Reshaping a minibinder's interface with a PIN domain-containing protein

The starting design was a 72-residue helical minibinder that lay against its target, a PIN domain-containing protein, using helices 3 and 4 and the loop between them. All structures were models, and every binding effect was predicted from those modelled interfaces rather than measured.

Target: MSERVETVVLDSEALSAWIAQDRKLLAMLQVFHDMGADLVTGANTIVEVSHSRTNMPRLNWVLSRVKVEPVTEQAAKAAAELLKGAGLHGHKYAIDATVAEVALRQPKPVALLTSDNDDMTKLCGNQVRIIPL

Starting design: SEDVESMTMEELVAKLEREYRRIRRKLKRAKAGSAEARYLRSLLVLIEILFDEYEAGNGNRKAYISIFALLQ

Computed backbone of the complex, before any changes:
């Protein structure tokens, strides 16, 4: 197994920070880019970051640089099992669980940038390197 | 201060080890749950990833140089 992080998974807060041009987030992404890592997110993060005042051209630009993984029936069922195992309620944590499922499918080592580090730890266990935002 | 672009890989690793220890000390004094504490933890994890790759023989000089721009 390669020790190189080849994939960085972004949750909704990571995407929001990138859309907003948060300097610290951008610099962190540059380090991962220089490591040769690809950026990935789950499709439901698009729903979570969007609101009536969203800068759509900026969002689309950001998404063009990320591999967006669909939430299939199989992925949704796997995410539901993660919630069950973590004791988390699906109504509140549904989108987080779909991001965790994407991260768990990636070749290890994988990094996950998230503001919900405690909940993501419950969903991913020690299989994913969690970077708290 | 030091010109990281002129450093050897071994010098970059030694410098990052010093920064790692400095950040760990700073985190111990930071208020739990604060934005500062979260940021410092993010830096420690990122540095640990770079150390793991170096120890595995996959060290990336470009990423080491880039992290020092973040740490400024």
């Amino acid at each position: 197994m390669s020790e190189r992080v080849e994939t960085v998974v972004l949750d909704s807060e990571a995407l929001s920070a990138w859309i907003a041009q948060d300097r610290k987030l951008l610099a962190m992404l540059q380090v991962f880019h220089d490591m040769g890592a690809d950026l990935v997110t789950g499709a439901n993060t698009i729903v979570e970051v969007s609101h009536s005042r969203t800068n759509m051209p900026r969002l689309n630009w950001v998404l063009s640089r990320v591999k967006v993984e669909p939430v299939t029936e199989q992925a949704a069922k796997a995410a539901a099992e993660l919630l069950k195992g973590a004791g988390l309620h699906g109504h509140k944590y549904a989108i987080d669980a779909t991001v965790a499922e994407v991260a768990l499918r990636q070749p290890k080592p994988v990094a996950l940038l998230t503001s919900d580090n405690d909940d993501m730890t419950k969903l991913c266990g020690n299989q994913v390197r969690i970077i708290p935002l | 201060s030091e010109d990281v672009e002129s450093m050897t890989m071994e010098e970059l690793v030694a410098k990052l080890e010093r920064e790692y220890r400095r950040i760990r000390r700073k985190l111990k004094r930071a208020k739990a749950g604060s934005a500062e504490a979260r940021y410092l933890r993010s830096l420690l994890v990122l540095i640990e990833i770079l150390f793991d790759e170096y120890e595995a023989g996959n060290g990336n000089r470009k990423a080491y140089i880039s992290i020092f721009a973040l740490l400024q």

Binder helix 3 ran across a largely hydrophobic patch. Its Leu46, Ile49 and Leu50 together covered target Val5, Val31, Phe32 and Met35, while Ser42 and Val45 sat against target Pro132 and Ile131. Binder Asp52 formed a salt bridge with target Arg129, and Glu53 hydrogen-bonded to the backbone of target Val5. The loop and helix 4 followed the target helix from Asp34 to Ala27.

Below, residues numbered 38 to 70 belong to the binder and all others to the target. Each mutant was built on and compared with the reference, meaning the best design up to that point.

1. E53V had a negative predicted effect. Glu53 in helix 3 had rested against target Arg4 and Met35 and hydrogen-bonded to the Val5 backbone. Valine, which has no polar side-chain group, met only target Glu3, and binder Asp52 now lay close to that like-charged residue. The lost bond and the added repulsion probably both contributed.

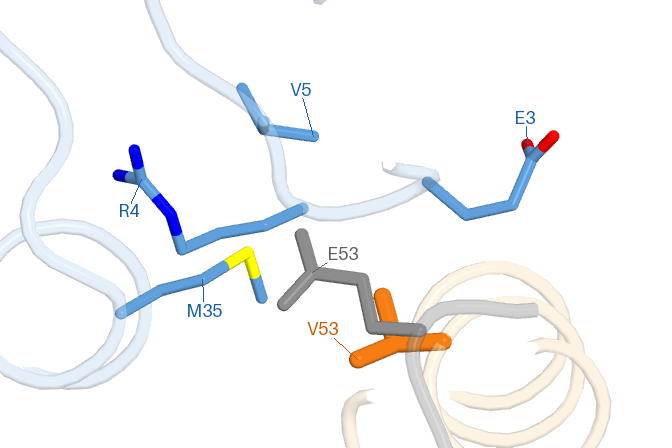
E53V beside target Glu3, Arg4, Val5 and Met35, with the old side chain in gray, the new one in orange and target residues in blue. Dashes in these pictures mark polar contacts in a single prediction; only those that persist from model to model count as bonds in the text.

2. With R41K/L46W/I49K/A63K, computed binding went down sharply. No reliable placement emerged, so only the old contacts offered clues. Leu46 had covered target Val31 and Phe32, Ile49 had met Val5, Phe32 and Arg129, and Ala63 had sat against Asp34 and Met35, while Arg41 was peripheral. A bulky indole and new positive charges may have been too much for this hydrophobic patch.

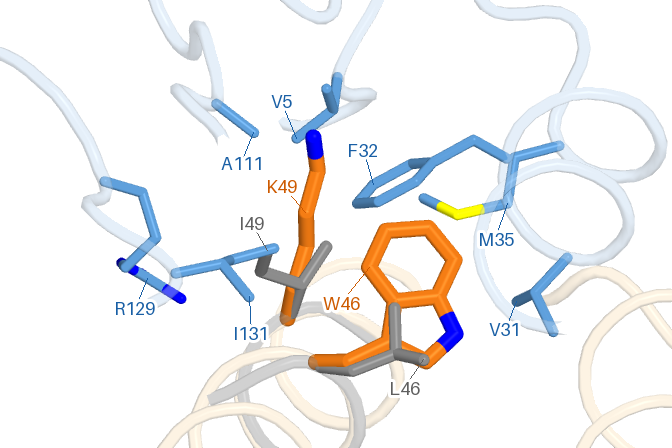
I49K and L46W laid onto the earlier pose, near target Val31, Phe32 and Arg129.

3. R38M/Y39N/S42P/K62R ranked worse. Tyr39 had leaned on target Lys24, which the shorter asparagine hardly reached, and Pro42 only skimmed target Pro132, where serine had fitted closely. Position 38 stayed marginal, and Arg62 kept the contact with target Asp34. Proline tends to distort a helix, so it was a plausible culprit, though not an isolated one.

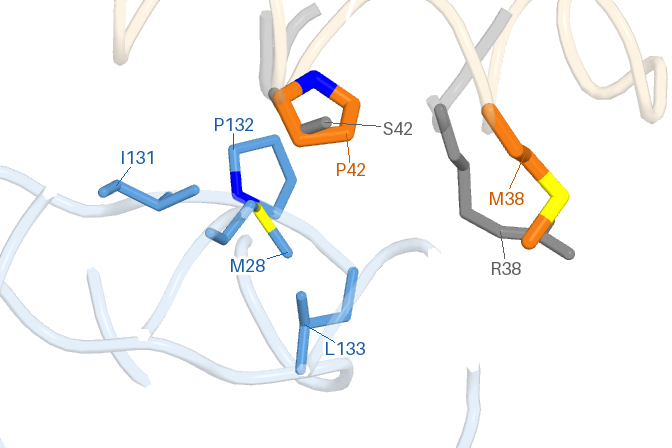
S42P and R38M near target Met28, Ile131, Pro132 and Leu133.

4. L50Y/E53Y gave a large predicted loss, and the binder could not be placed with confidence. Leu50 had lain against target Val31 and Met35, with Glu53 bonded to the Val5 backbone. Large rings on successive turns of helix 3 may have crowded the interface while also removing the carboxylate.

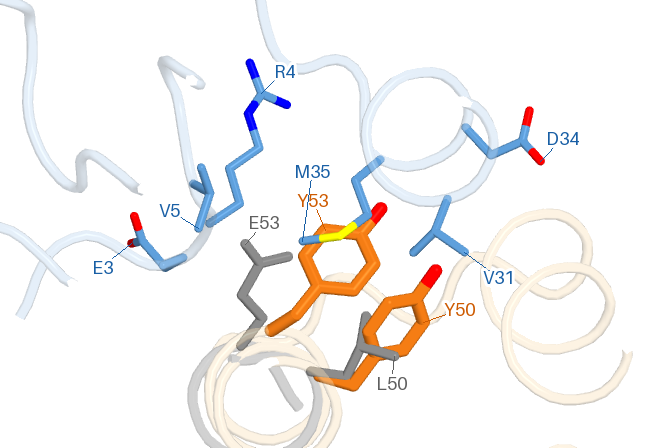
E53Y and L50Y with target Arg4, Val5, Val31 and Met35.

5. N58I made the modelled interaction stronger. Asn58, in the loop, had only grazed target Ser2, Glu3 and Arg4, whereas isoleucine settled against Glu3 and Arg4. Charged residues have nonpolar stems, which a branched hydrocarbon can cover. That apparently outweighed losing the contacts of Ile49 with target Val5 and Glu53 with Met35. This mutant became the reference.

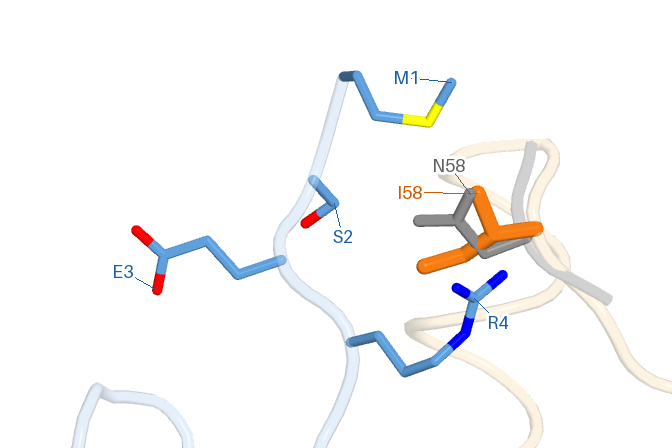
N58I beside target Ser2, Glu3 and Arg4.

6. L50I/E53S ranked far worse. Position 50 shifted from target Met35 to Val31, and Ser53 still touched Arg4 but made no bond to the Val5 backbone. Ile49 gained hydrophobic contacts, but Ile58 lost target Arg4 and Ala63 lost Met35. As in mutant 1, the missing hydrogen bond was a likely factor.

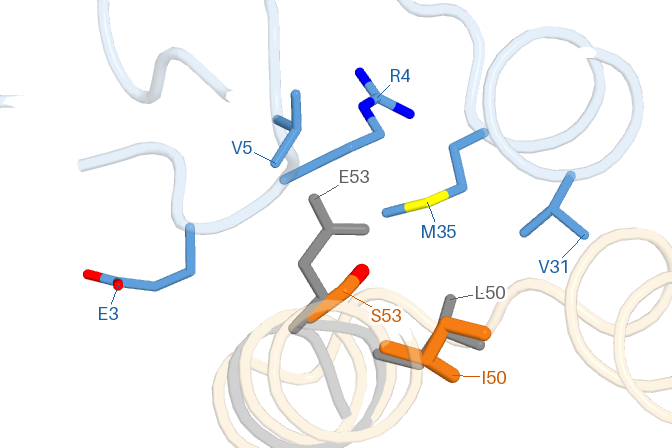
E53S and L50I among target Arg4, Val5, Val31 and Met35.

7. The predicted effect of I49T/K62Y was strongly negative. Thr49 hydrogen-bonded to target Arg129 and touched Met35, but gave up isoleucine's contact with Phe32. In helix 4, Tyr62 stayed against target Asp34 without the salt bridge that lysine made in the reference. The new hydrogen bond seemingly could not repay those losses.

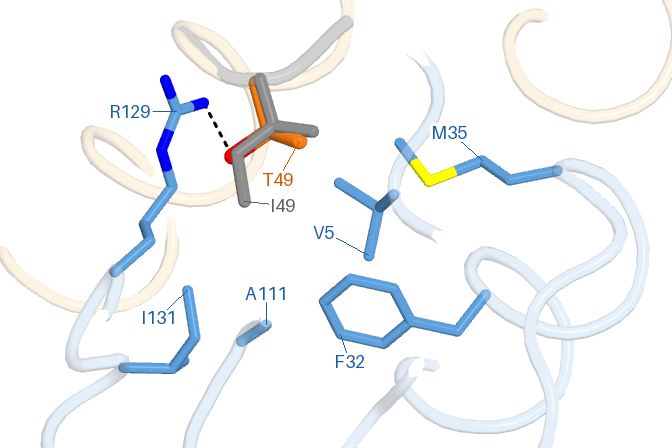
I49T near target Phe32, Met35 and Arg129.

8. Computed binding went down with K62E/L70I. Glu62 replaced the salt bridge to target Asp34 with a neighbouring negative charge. Near the end of helix 4, Leu70 had reached both target Ala27 and Met28, but isoleucine, which branches closer to the backbone, met only Ala27. Either change could have been responsible.

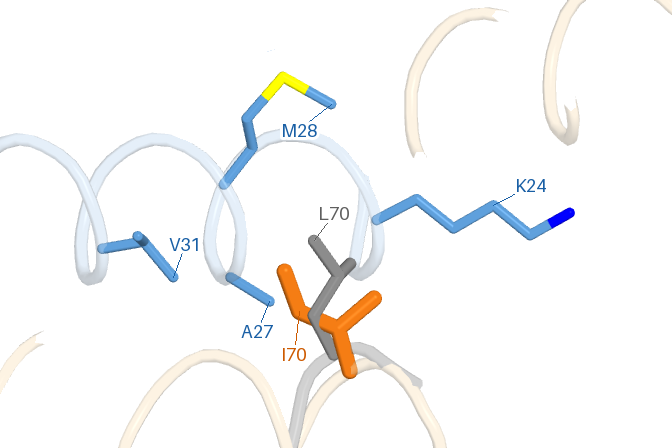
L70I near target Ala27 and Met28.

9. A63G left the ranking essentially unchanged. Alanine had nestled against target Asp34 and Met35, which glycine only brushed. Meanwhile, binder Asn60 picked up Met35 and Ser66 moved against Asp34, perhaps compensating for the missing methyl group. The reference kept Ala63.

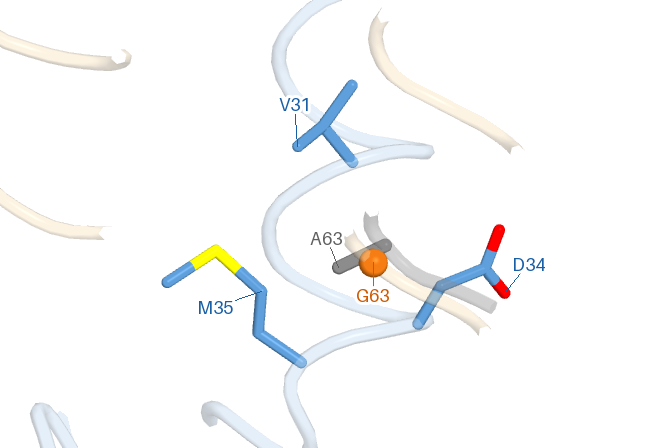
A63G beside target Val31, Asp34 and Met35.

10. G59A/I67F brought a predicted gain. Loop position 59 had no consistent target contact before or after, and Phe67 in helix 4 touched target Val31 more lightly than isoleucine had. Elsewhere, Ile49 gained target Met35. The edited residues' contacts did not explain the result, though a stiffer loop or altered packing within the binder might. Both edits joined the reference.

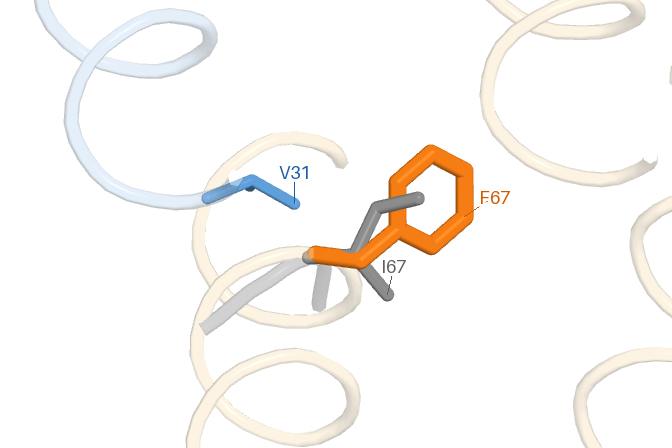
I67F next to target Val31.

11. V45F/A63W/S66F/L70F weakened the modelled interaction greatly. The binder adopted a different pose. Phe45 moved from target Ile131 to Ala27, and Trp63 left Asp34 and Met35 for Lys24, Met28, Ile131 and the Pro132 backbone. Phe70 ended up by Met1, Phe32 and Arg129, while Phe66 lost serine's bond to Asp34 and found no lasting partner. The original fit probably lacked room for so many rings.

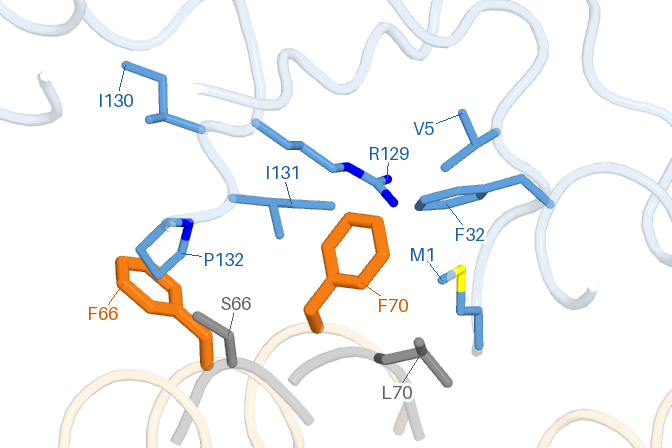
L70F and S66F with the old binder laid onto the new pose, showing target Met1, Phe32 and Arg129.

12. S42H/I58K produced a large predicted loss, with no dependable pose. Ser42 had fitted against target Pro132, where histidine may have been too big. Lys58 replaced the hydrophobic cover on target Glu3 and Arg4 with a charge that could attract one but repel the other. The two effects could not be separated.

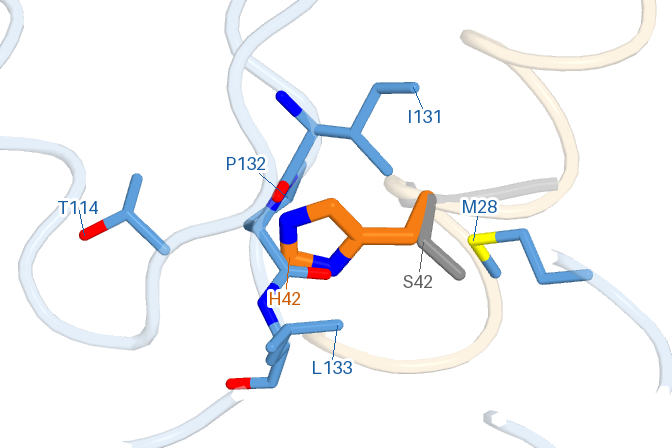
S42H laid onto the earlier pose, near target Ile131, Pro132 and Leu133.

13. For L46I/N60S/K62A/L70M, computed binding went up. Ile46 kept target Phe32 and exchanged Val31 for Met28, which binder Tyr39 now also reached. Ser60 preserved asparagine's hydrogen bond to the Asp34 backbone, Ala62 still touched Asp34, and Met70 retained Ala27 and Met28. Fuller coverage of target Met28 was a plausible explanation, although no single edit could be credited. All four were carried into the reference.

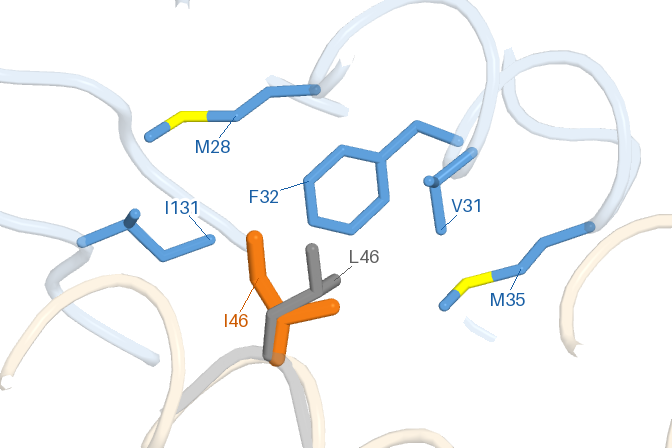
L46I among target Met28, Val31 and Phe32.

14. S42R/V45Q/E48K/I49E ranked much worse, and the model found no convincing way to dock it. Ser42 and Val45 had sat against target Pro132 and Ile131, Glu48 had paired with Arg129, and Ile49 had covered Phe32, Met35 and Arg129. Reversing the charge beside the arginine while putting polar groups over hydrophobic surface probably undermined the grip of helix 3.

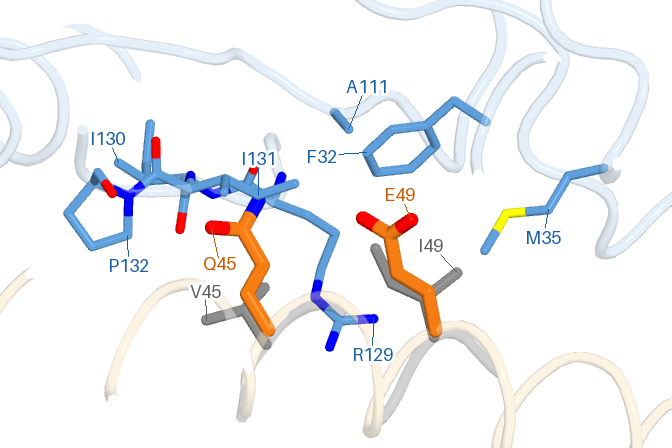
I49E and V45Q laid onto the earlier pose, near target Phe32, Met35, Arg129 and Ile131.

15. D52V/A62K made no clear difference to computed binding. Val52 gave up the salt bridge with target Arg129 and leaned on Glu3 instead, while Lys62 touched Asp34 as alanine had. The bridge may have been dispensable with binder Glu48 also available to Arg129, or the edits may have offset each other. Neither was kept.

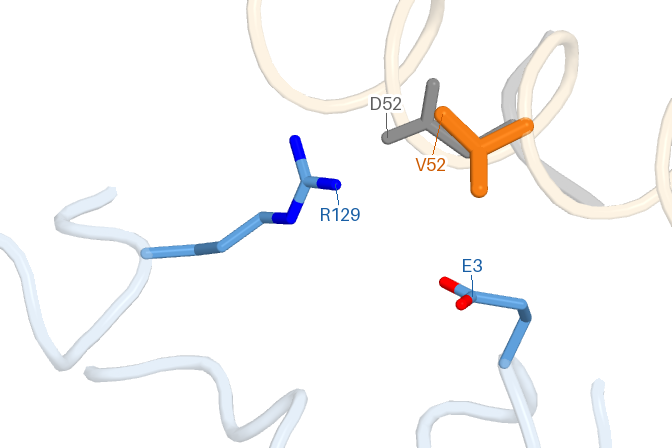
D52V with target Glu3 and Arg129.

16. D52Y/I58Q/S60H/A62Y had a negative predicted effect. Tyr52 rested against target Arg129 without a salt bridge, and Gln58 traded isoleucine's packing for hydrogen bonds to the Glu3 and Arg4 backbone. His60 reached target Arg4 and Met35 but lost the Asp34 backbone bond, while Tyr62 stayed on Asp34. Ile49 and Glu53 also gained contacts, yet the additions apparently did not make up for what was lost.

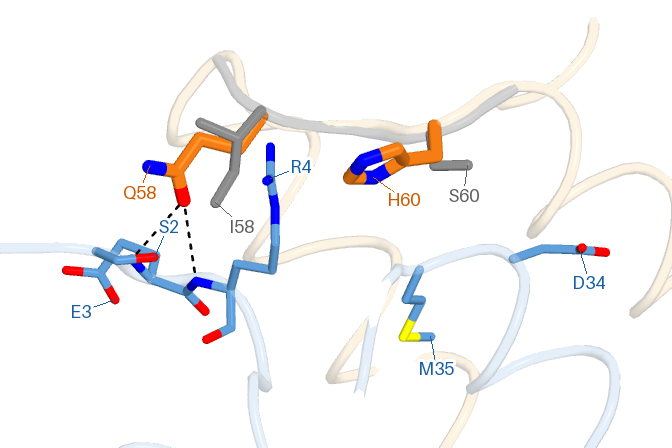
I58Q and S60H near target Glu3, Arg4, Asp34 and Met35.

17. V45A/I58V ranked about level with the reference. Ala45 still met target Ile131, which binder Ile46 now also touched, and Val58 kept Glu3 and Arg4. The smaller side chains preserved the same partners, probably explaining the unchanged result. The reference stayed as it was.

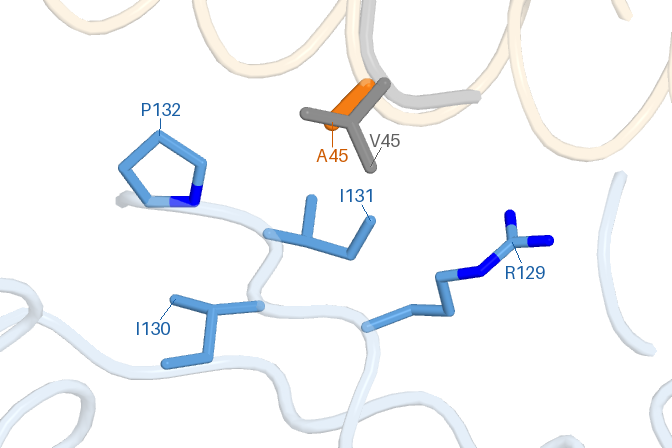
V45A beside target Arg129, Ile130, Ile131 and Pro132.

The best design overall was mutant 13, carrying L46I/N58I/G59A/N60S/K62A/I67F/L70M. It ranked far better than the start, and its interface was predicted with confidence.

Final design: SEDVESMTMEELVAKLEREYRRIRRKLKRAKAGSAEARYLRSLLVIIEILFDEYEAGIASRAAYISFFAMLQ

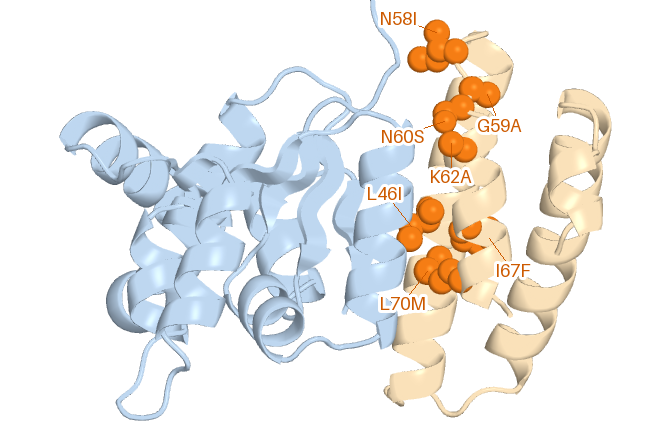
The final complex, with the target in pale blue, the binder in pale orange and side chains that differ from the start as orange spheres.

For this target, the predictions favored medium-sized aliphatic side chains at binder positions 46, 49 and 50, covering target Met28, Phe32 and Met35, with Tyr39 and Met70 extending the coverage to Lys24 and Ala27. They favored a branched hydrophobic residue at 58 against target Glu3 and Arg4, the only gain traced to a single edit. Small residues suited 42, 45 and 63, facing target Pro132, Ile131 and Asp34/Met35 respectively.

Around that core, the favored designs kept Glu53 bonded to the target's Val5 backbone, asparagine or serine at 60 bonded to the Asp34 backbone, and Ser66 bonded to Asp34. Glu48 and Asp52 paired with target Arg129, although Asp52 looked replaceable, and position 62 needed no positive charge.

The predictions argued against replacing Glu53, putting polar or charged residues at 49, placing proline or large side chains at 42, and crowding the middle of the interface with aromatic rings. Apart from the Glu53 result, those warnings came from combined edits, so they were less certain for any one position.